Binder design against a Micrococcales HEPN domain protein

The target was a SAV-6107-like HEPN domain-containing protein from Micrococcales, possibly a single domain of it. Its site combined a helical surface, including Arg21, Arg48, Ala51, Ala55 and Val69, with a loop from Thr58 to Ser68.

Target sequence: MTAAHLRRPPISVAVLDLLGRSHATLESACRSTDASERFRDAHLGALRAAAALVAARTTPSPRSRPRSVWQVLPVVAPELGEWAAFFAACSRQRSVMDRGGHISVRQADDLLRQAEMFLEIVQDQLGVPQTIALPQSITPVRSRVAGA

Starting binder, 67 residues: MRYKDLSKKEKEKVFKRYAKERIKKHGMTPEEFKKLVEDGDKDYFEYPIEYLYSEGNPKKIKKILKE

Predicted complex (target, then binder):
């Protein structure tokens, strides 16, 4: 019994690039000392992982109406539909944050852990080994509102 | 010429053209497209832009940047 008899679709350079950029963005989130930066980078890392899976399973077409990655993900990977709904909600929260809302340290840390799990799931579905581990511990967020 | 290798200012110009073409082709309002970007983040569209403009129509980006 060997894996040599399993025929997997070739992984394109674009897919590998998106996975690598997802990993790099999540590393940046791990090292961030600002909750808003951590939240933003964690969400972007997850978004790039989703884009990699979409890129591996679909081809963009000028005939297709544009959709968000979170609308496309459940189509190409129905088993990830709850993940898509979760990150879509995070996109809306990110938009509020960009307009002056705030994000708690707990929310940023939780999103980062979910994004790390999601990247691992995507890599597993694509058959891409996870050869570089993300940091085991994340840098504590430096409190800007220490007076609270 | 690859979209991903463009400067931030160049990417904005190309993205604005991409948005204009999608809005017109699909009968969208600018408000509908803006909401779509907010829900899925602008950075997601890097891949379809790269595919449609860099891979599928390699002279398109150069033309846009000359305008």
């Amino acid at each position: 019994m060997t894996a040599a008899h399993l025929r997997r679709p070739p992984i394109s350079v674009a897919v590998l690039d998106l996975l690598g950029r997802s990993h790099a963005t999540l590393e940046s989130a791990c090292r961030s000392t600002d909750a808003s930066e951590r939240f933003r980078d964690a969400h972007l890392g997850a978004l790039r992982a989703a884009a990699a899976l979409v890129a591996a399973r679909t081809t963009p077409s000028p005939r297709s109406r544009p959709r968000s990655v979170w609308q496309v993900l459940p189509v190409v990977a129905p088993e990830l539909g709850e993940w898509a709904a979760f990150f879509a909600a995070c996109s809306r929260q990110r938009s509020v944050m960009d307009r002056g809302g705030h994000i708690s340290v707990r929310q940023a840390d939780d999103l980062l852990r979910q994004a790390e799990m999601f990247l691992e799931i995507v890599q597993d579905q694509l058959g891409v080994p996870q050869t570089i581990a993300l940091p085991q511990s994340i840098t504590p967020v430096r409190s800007r509102v220490a007076g609270a | 010429m690859r979209y991903k290798d463009l400067s931030k200012k160049e990417k904005e110009k190309v993205f604005k053209r991409y948005a204009k073409e999608r809005i017109k082709k699909h009968g969208m309002t600018p408000e509908e497209f803006k909401k779509l970007v907010e829900d899925g983040d602008k950075d997601y569209f890097e891949y379809p832009i790269e595919y449609l403009y860099s891979e599928g129509n390699p002279k398109k980006i150069k033309k846009i940047l000359k305008e």

All structures and binding outcomes here were computational predictions, not measurements. Each step changed the binder's best design so far, called the template, and was compared with it.

The first step was p.Glu38Asp, in binder helix 2, where the glutamate grazed target Ser91. In silico, the variant's affinity was on par with the template's. The shorter aspartate only brushed Ser91, Arg92 and Ser95, suggesting a peripheral position. The change was not kept.

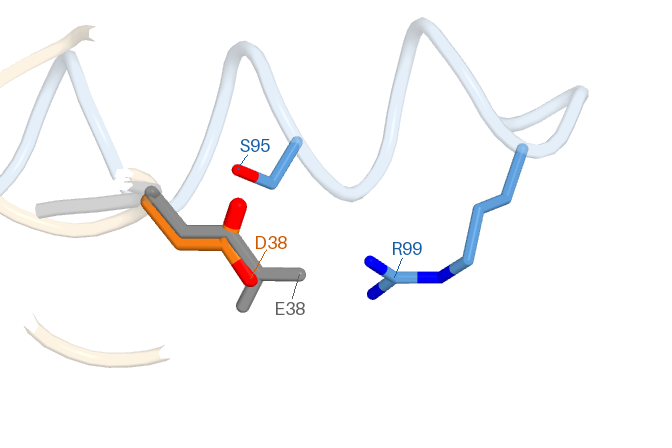
The p.Glu38Asp change with target Ser95 and Arg99; close-ups show the old side chain in gray, the new one in orange and target residues in blue. The close-ups each come from a single predicted structure, whose polar contacts are dashed; the description keeps to bonds found in a majority of the models.

Next came p.Glu38Asp + p.Asp41Asn + p.Tyr47Trp. In helix 3, Asp41 had rested on target Leu47, and Tyr47 on Ala55 and Pro60. Binding rose sharply, per the model, and this variant became the template. Asp38 had no steady contact, while Asn41 hydrogen-bonded to target Ser68 and the Val69 backbone. Trp47 spread across Val54, Ala55, Thr58, Thr59 and Pro60. An amide can donate hydrogen bonds that a carboxylate cannot, and an indole covers more surface than a phenol, so either may have helped; neither was tested alone.

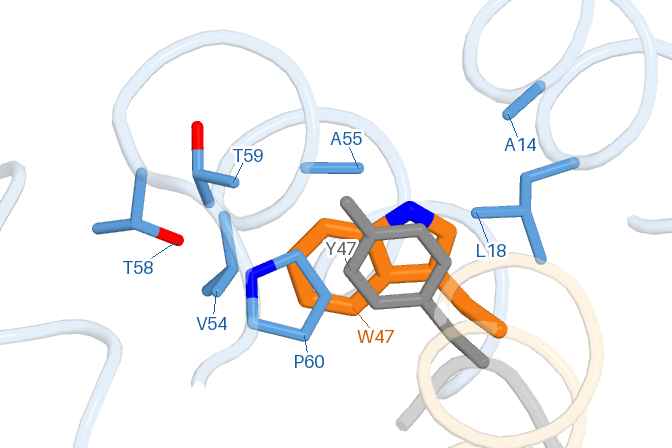
The p.Tyr47Trp change with target Ala14, Leu18, Val54, Ala55, Thr58, Thr59 and Pro60.

The change p.Glu46Asp shortened a helix 3 residue that formed a salt bridge with target Arg21. It was thought to leave the binder less able to bind, and was dropped. The bridge survived, but binder Trp47 lost target Val54. Reaching the arginine with a shorter acid may have shifted the helix.

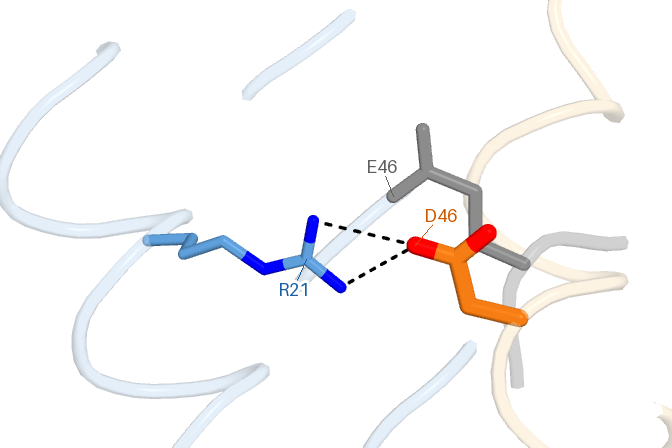
The p.Glu46Asp change with target Arg21.

In helix 1, p.Arg22Met replaced an arginine that hydrogen-bonded to the backbone of target Pro62 and lay against Pro66. The binder plausibly bound better in the model, and the change entered the template. Met22 kept only the Pro66 contact. Binder Trp47 traded target Val54 and Thr59 for Ala14, and Leu52 regained a contact with Ser61. The contacts did not clearly explain the gain.

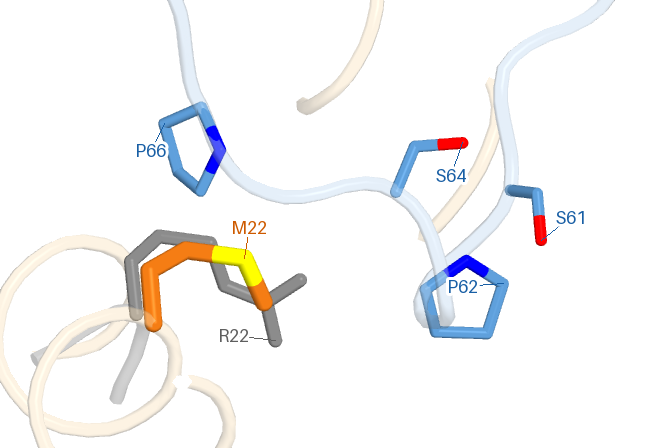
The p.Arg22Met change with target Ser61, Pro62, Ser64 and Pro66.

Then p.Pro48Met replaced a helix 3 proline lying on target Pro60. The binder was predicted to outperform the template, and the change was carried forward. Met48 also lay on Pro60, while Trp47 let go of target Ala14. With no new partner gained, the benefit may have come from removing a proline, which cannot donate a helical backbone hydrogen bond.

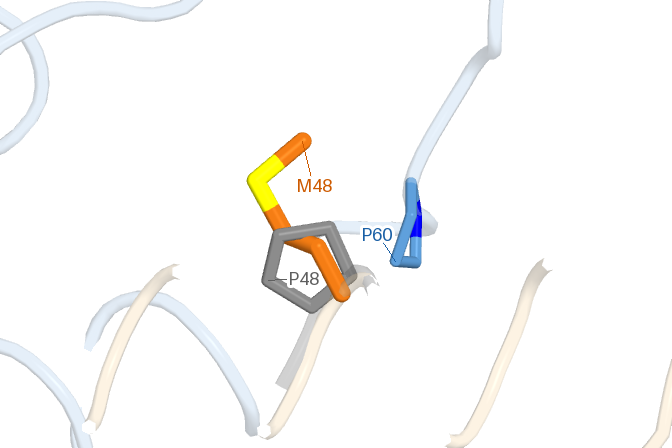
The p.Pro48Met change with target Pro60.

The step p.Tyr44Phe + p.Met48Val + p.Tyr51Ala altered helix 3. Tyr44 had sat against target Ala51, Val54 and Val69, Met48 against Pro60, and Tyr51 against Thr59 and Pro60. Computed affinity declined steeply, and the template stood. The variant could not be placed reliably on the target. Losing a hydroxyl, losing a ring and adding a branched residue poorly suited to helices were all possible causes.

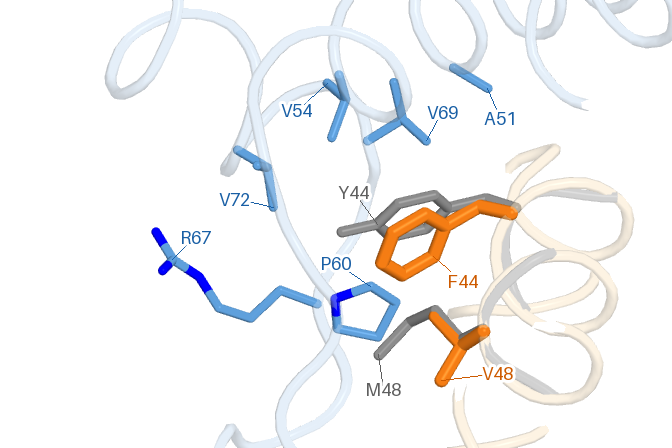
The p.Tyr44Phe + p.Met48Val changes, overlaid on the template's pose, with target Ala51, Val54, Pro60, Arg67, Val69 and Val72.

In p.Met28Val + p.Leu36Val + p.Tyr44Arg, the Tyr44 position was changed along with loop residue Met28, which touched target Arg65 and Pro66, and helix 2 residue Leu36, which covered Pro66, Arg67 and Ser68. Modelled binding dropped heavily, and the set was discarded. No dependable bound arrangement emerged. The valines may have fallen short of the target loop, and arginine probably suited the nonpolar patch under Tyr44 poorly.

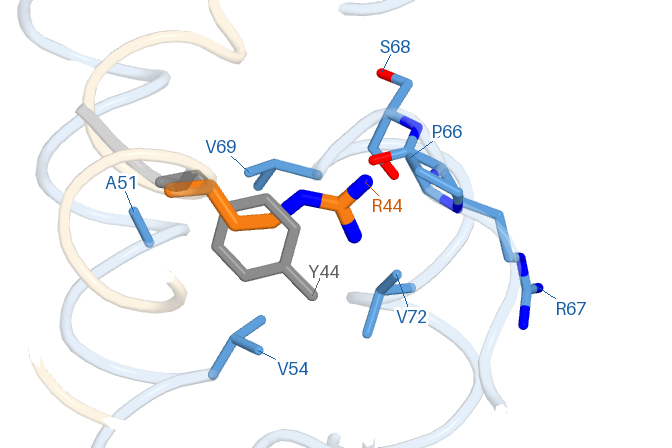
The p.Tyr44Arg change, overlaid on the template's pose, with target Ala51, Val54, Pro66, Arg67, Ser68, Val69 and Val72.

The step p.Glu32Tyr + p.Leu36Gln + p.Leu52Tyr also involved Leu36. Glu32, in helix 2, had formed a salt bridge with target Arg65, and Leu52, in helix 3, had lain along Pro60, Ser61 and Pro62. The variant was expected to be far less able to bind and was not kept. Tyr32 and Gln36 made only glancing contacts, Tyr52 missed Pro60, and binder His26 lost contacts with target Ser64, Arg65 and Pro66. The hold on the loop seemed to have loosened at several points together.

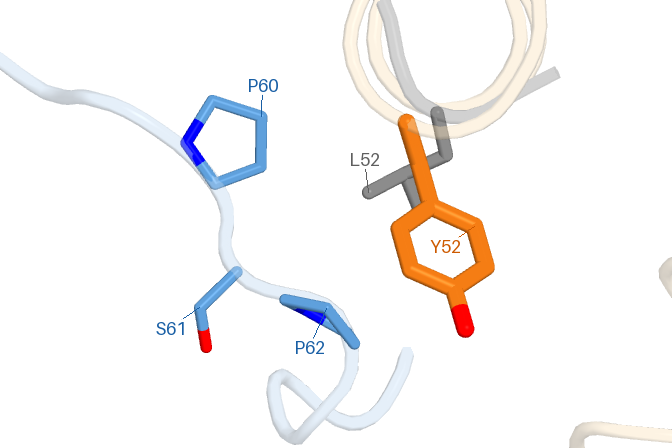
The p.Leu52Tyr change with target Pro60, Ser61 and Pro62.

The reversion p.Met22Arg replaced the methionine resting on target Pro66. In the model, the binder plausibly bound about the same, so Met22 stayed. Arg22 touched Pro66 and hydrogen-bonded to the Pro62 and Ser64 backbone, while binder His26 lost target Arg63. Methionine's earlier advantage did not recur, so it may have been small or dependent on the residue at position 48.

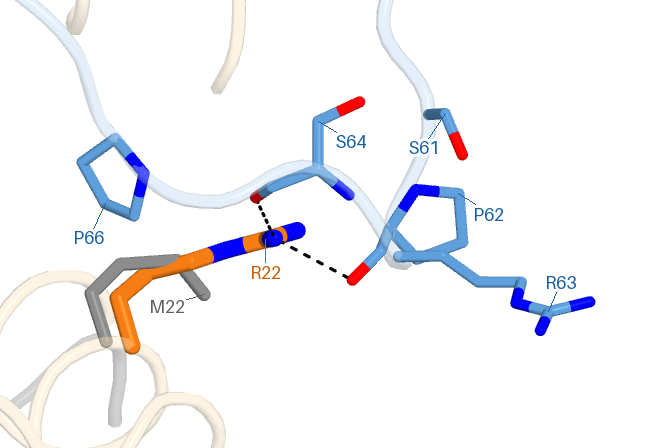
The p.Met22Arg change with target Ser61, Pro62, Arg63, Ser64 and Pro66.

With p.Met48Ala, which trimmed the side chain on target Pro60, the binder was predicted to match the template, and Met48 remained. Ala48 still reached Pro60. Binder Trp47 picked up target Thr58 and Thr59, while Leu52 lost Pro62. This fitted the idea that replacing proline had mattered more than methionine's bulk.

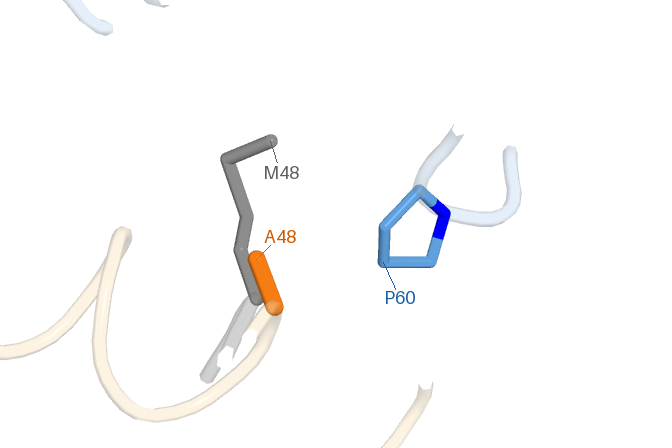
The p.Met48Ala change with target Pro60.

Next was p.Asn41Phe + p.Tyr44Val + p.Leu52Asn. The old residues had contacted target Ser68 and the Val69 backbone, the patch around Ala51, and Pro60 to Pro62, respectively. In silico, affinity fell far below the template's, and the set was rejected. The bound position was uncertain. A hydrogen bond and much nonpolar surface had been removed at once, so no single change could be blamed.

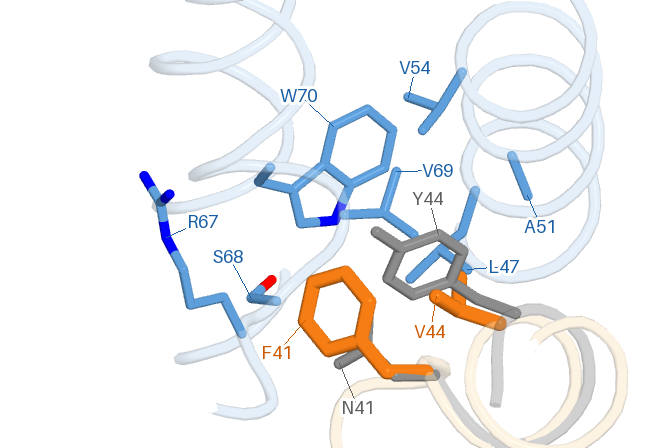
The p.Tyr44Val + p.Asn41Phe changes, overlaid on the template's pose, with target Leu47, Ala51, Val54, Arg67, Ser68, Val69 and Trp70.

The step p.Glu32Asn + p.Tyr44Phe + p.Leu52Tyr changed the partner of target Arg65, the ring on Ala51, Val54 and Val69, and the leucine beside Pro60 to Pro62. Binding dropped sharply, per the model, leaving the template as it was. No reliable complex was found. Neutral asparagine could not form the salt bridge, though the other changes may also have contributed.

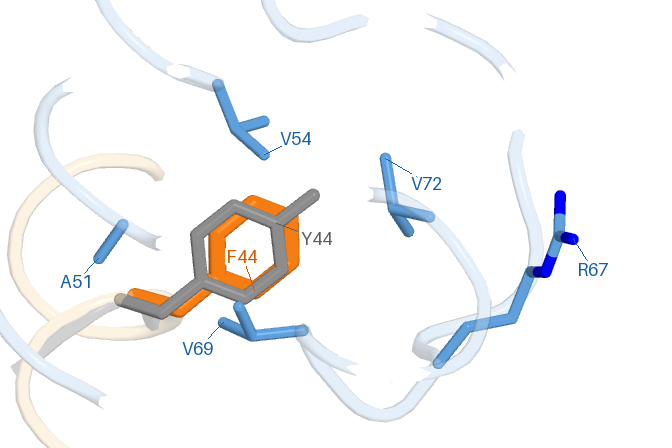
The p.Tyr44Phe change, overlaid on the template's pose, with target Ala51, Val54, Arg67, Val69 and Val72.

On its own, p.Asn41Arg replaced the amide that touched target Ser68 and hydrogen-bonded to the Val69 backbone. It was thought to leave the binder much less able to bind, and was set aside. The model found no convincing placement. A long cation near target Arg67 probably could not reproduce the short amide's fit.

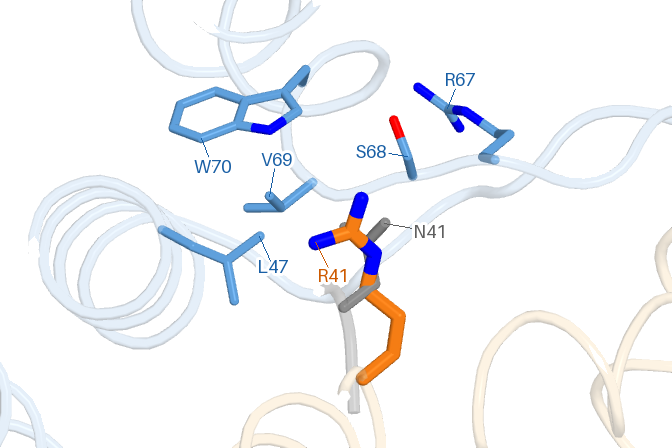
The p.Asn41Arg change with target Leu47, Arg67, Ser68, Val69 and Trp70.

In helix 3, p.Asp43Gln replaced an aspartate that formed salt bridges with target Arg21 and Arg48. The binder plausibly bound far worse in the model, so Asp43 stayed. Gln43 touched Leu44 and hydrogen-bonded to Arg48, but both bridges were gone. The paired arginines apparently needed a negative charge.

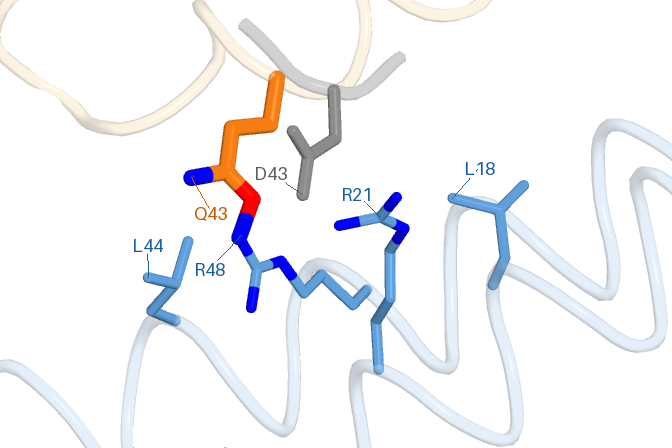
The p.Asp43Gln change with target Leu18, Arg21, Leu44 and Arg48.

With p.Asn41Gly, which removed the side chain facing target Ser68 and Val69, the binder was predicted to underperform the template by a wide margin, and Asn41 was retained. Its position on the target was unresolved. Since both a larger side chain and none at all fared badly, the amide's size and hydrogen bonding probably mattered.

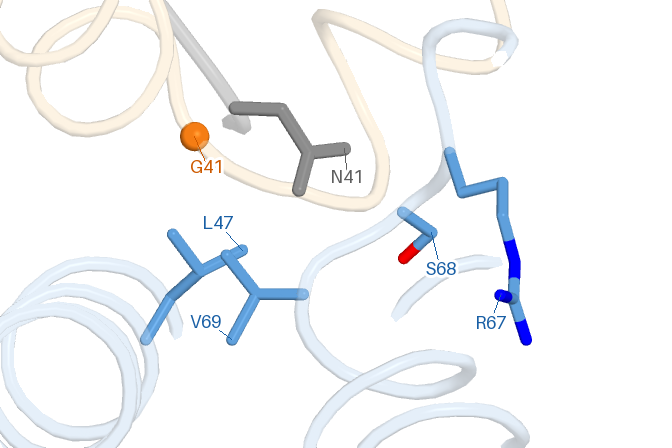
The p.Asn41Gly change, overlaid on the template's pose, with target Leu47, Arg67, Ser68 and Val69.

The change p.Leu52Phe enlarged the residue lying along target Pro60, Ser61 and Pro62. Computed affinity declined, and the change was not adopted. Phe52 touched the same residues, so the contacts offered no explanation; a rigid ring may simply have fitted the loop less well.

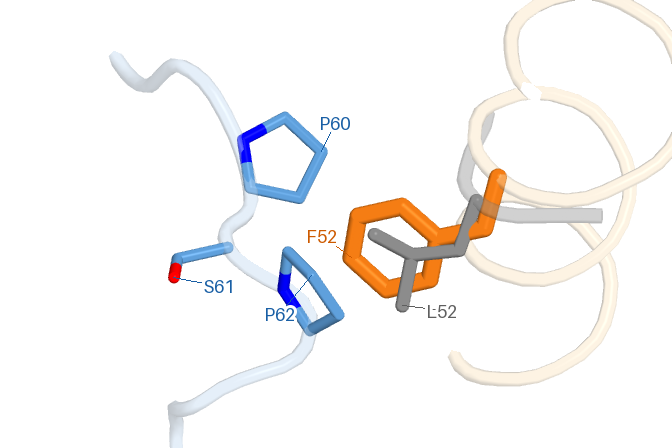
The p.Leu52Phe change with target Pro60, Ser61 and Pro62.

In p.Met22Val + p.Met28Leu + p.Tyr51Lys, the old residues had touched target Pro66, Arg65 and Pro66, and Thr59 and Pro60, respectively. Modelled binding held steady, and the template was unchanged. Val22 and Leu28 kept Pro66, and Lys51 kept Pro60, although binder Glu32 lost its bridge to Arg65 and Asp39 its backbone hydrogen bond to Arg94. Preserving the proline contacts may have been enough.

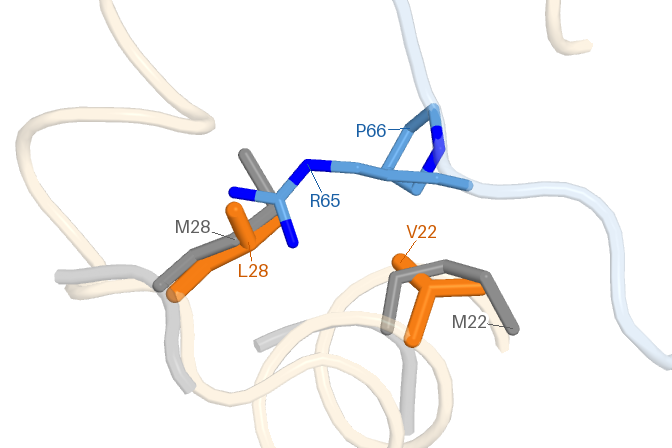
The p.Met28Leu + p.Met22Val changes with target Arg65 and Pro66.

The best design overall carried p.Arg22Met + p.Glu38Asp + p.Asp41Asn + p.Tyr47Trp + p.Pro48Met. It was predicted to bind far better than the start, with a confidently modelled interface.

Final binder: MRYKDLSKKEKEKVFKRYAKEMIKKHGMTPEEFKKLVDDGNKDYFEWMIEYLYSEGNPKKIKKILKE

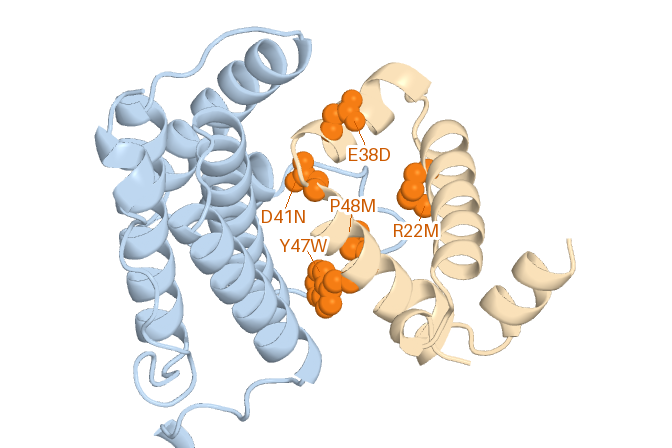
The final complex, with the target in pale blue, the binder in pale orange and side chains differing from the start as orange spheres.

For this target, the predictions favored asparagine at binder position 41, against target Ser68 and the Val69 backbone, and acids facing the target's Arg21 and Arg48: aspartate at 43 and glutamate at 46. They also favored covering the loop prolines, with binder Trp47 and Leu52 on Pro60, and His26, Phe33 and Leu36 around Pro66. His26 and Phe33 were never varied, and the support for Trp47, Leu36 and Tyr44, which filled the nonpolar patch nearby, came only from combined changes. Position 48 did equally well with methionine or alanine. Positions 22, 28, 38 and 51 accepted some substitutions, and the Glu32 bridge appeared dispensable in one variant. The predictions argued against arginine or glycine at 41, neutral glutamine at 43, a shorter acid at 46, proline at 48 and an aromatic ring at 52.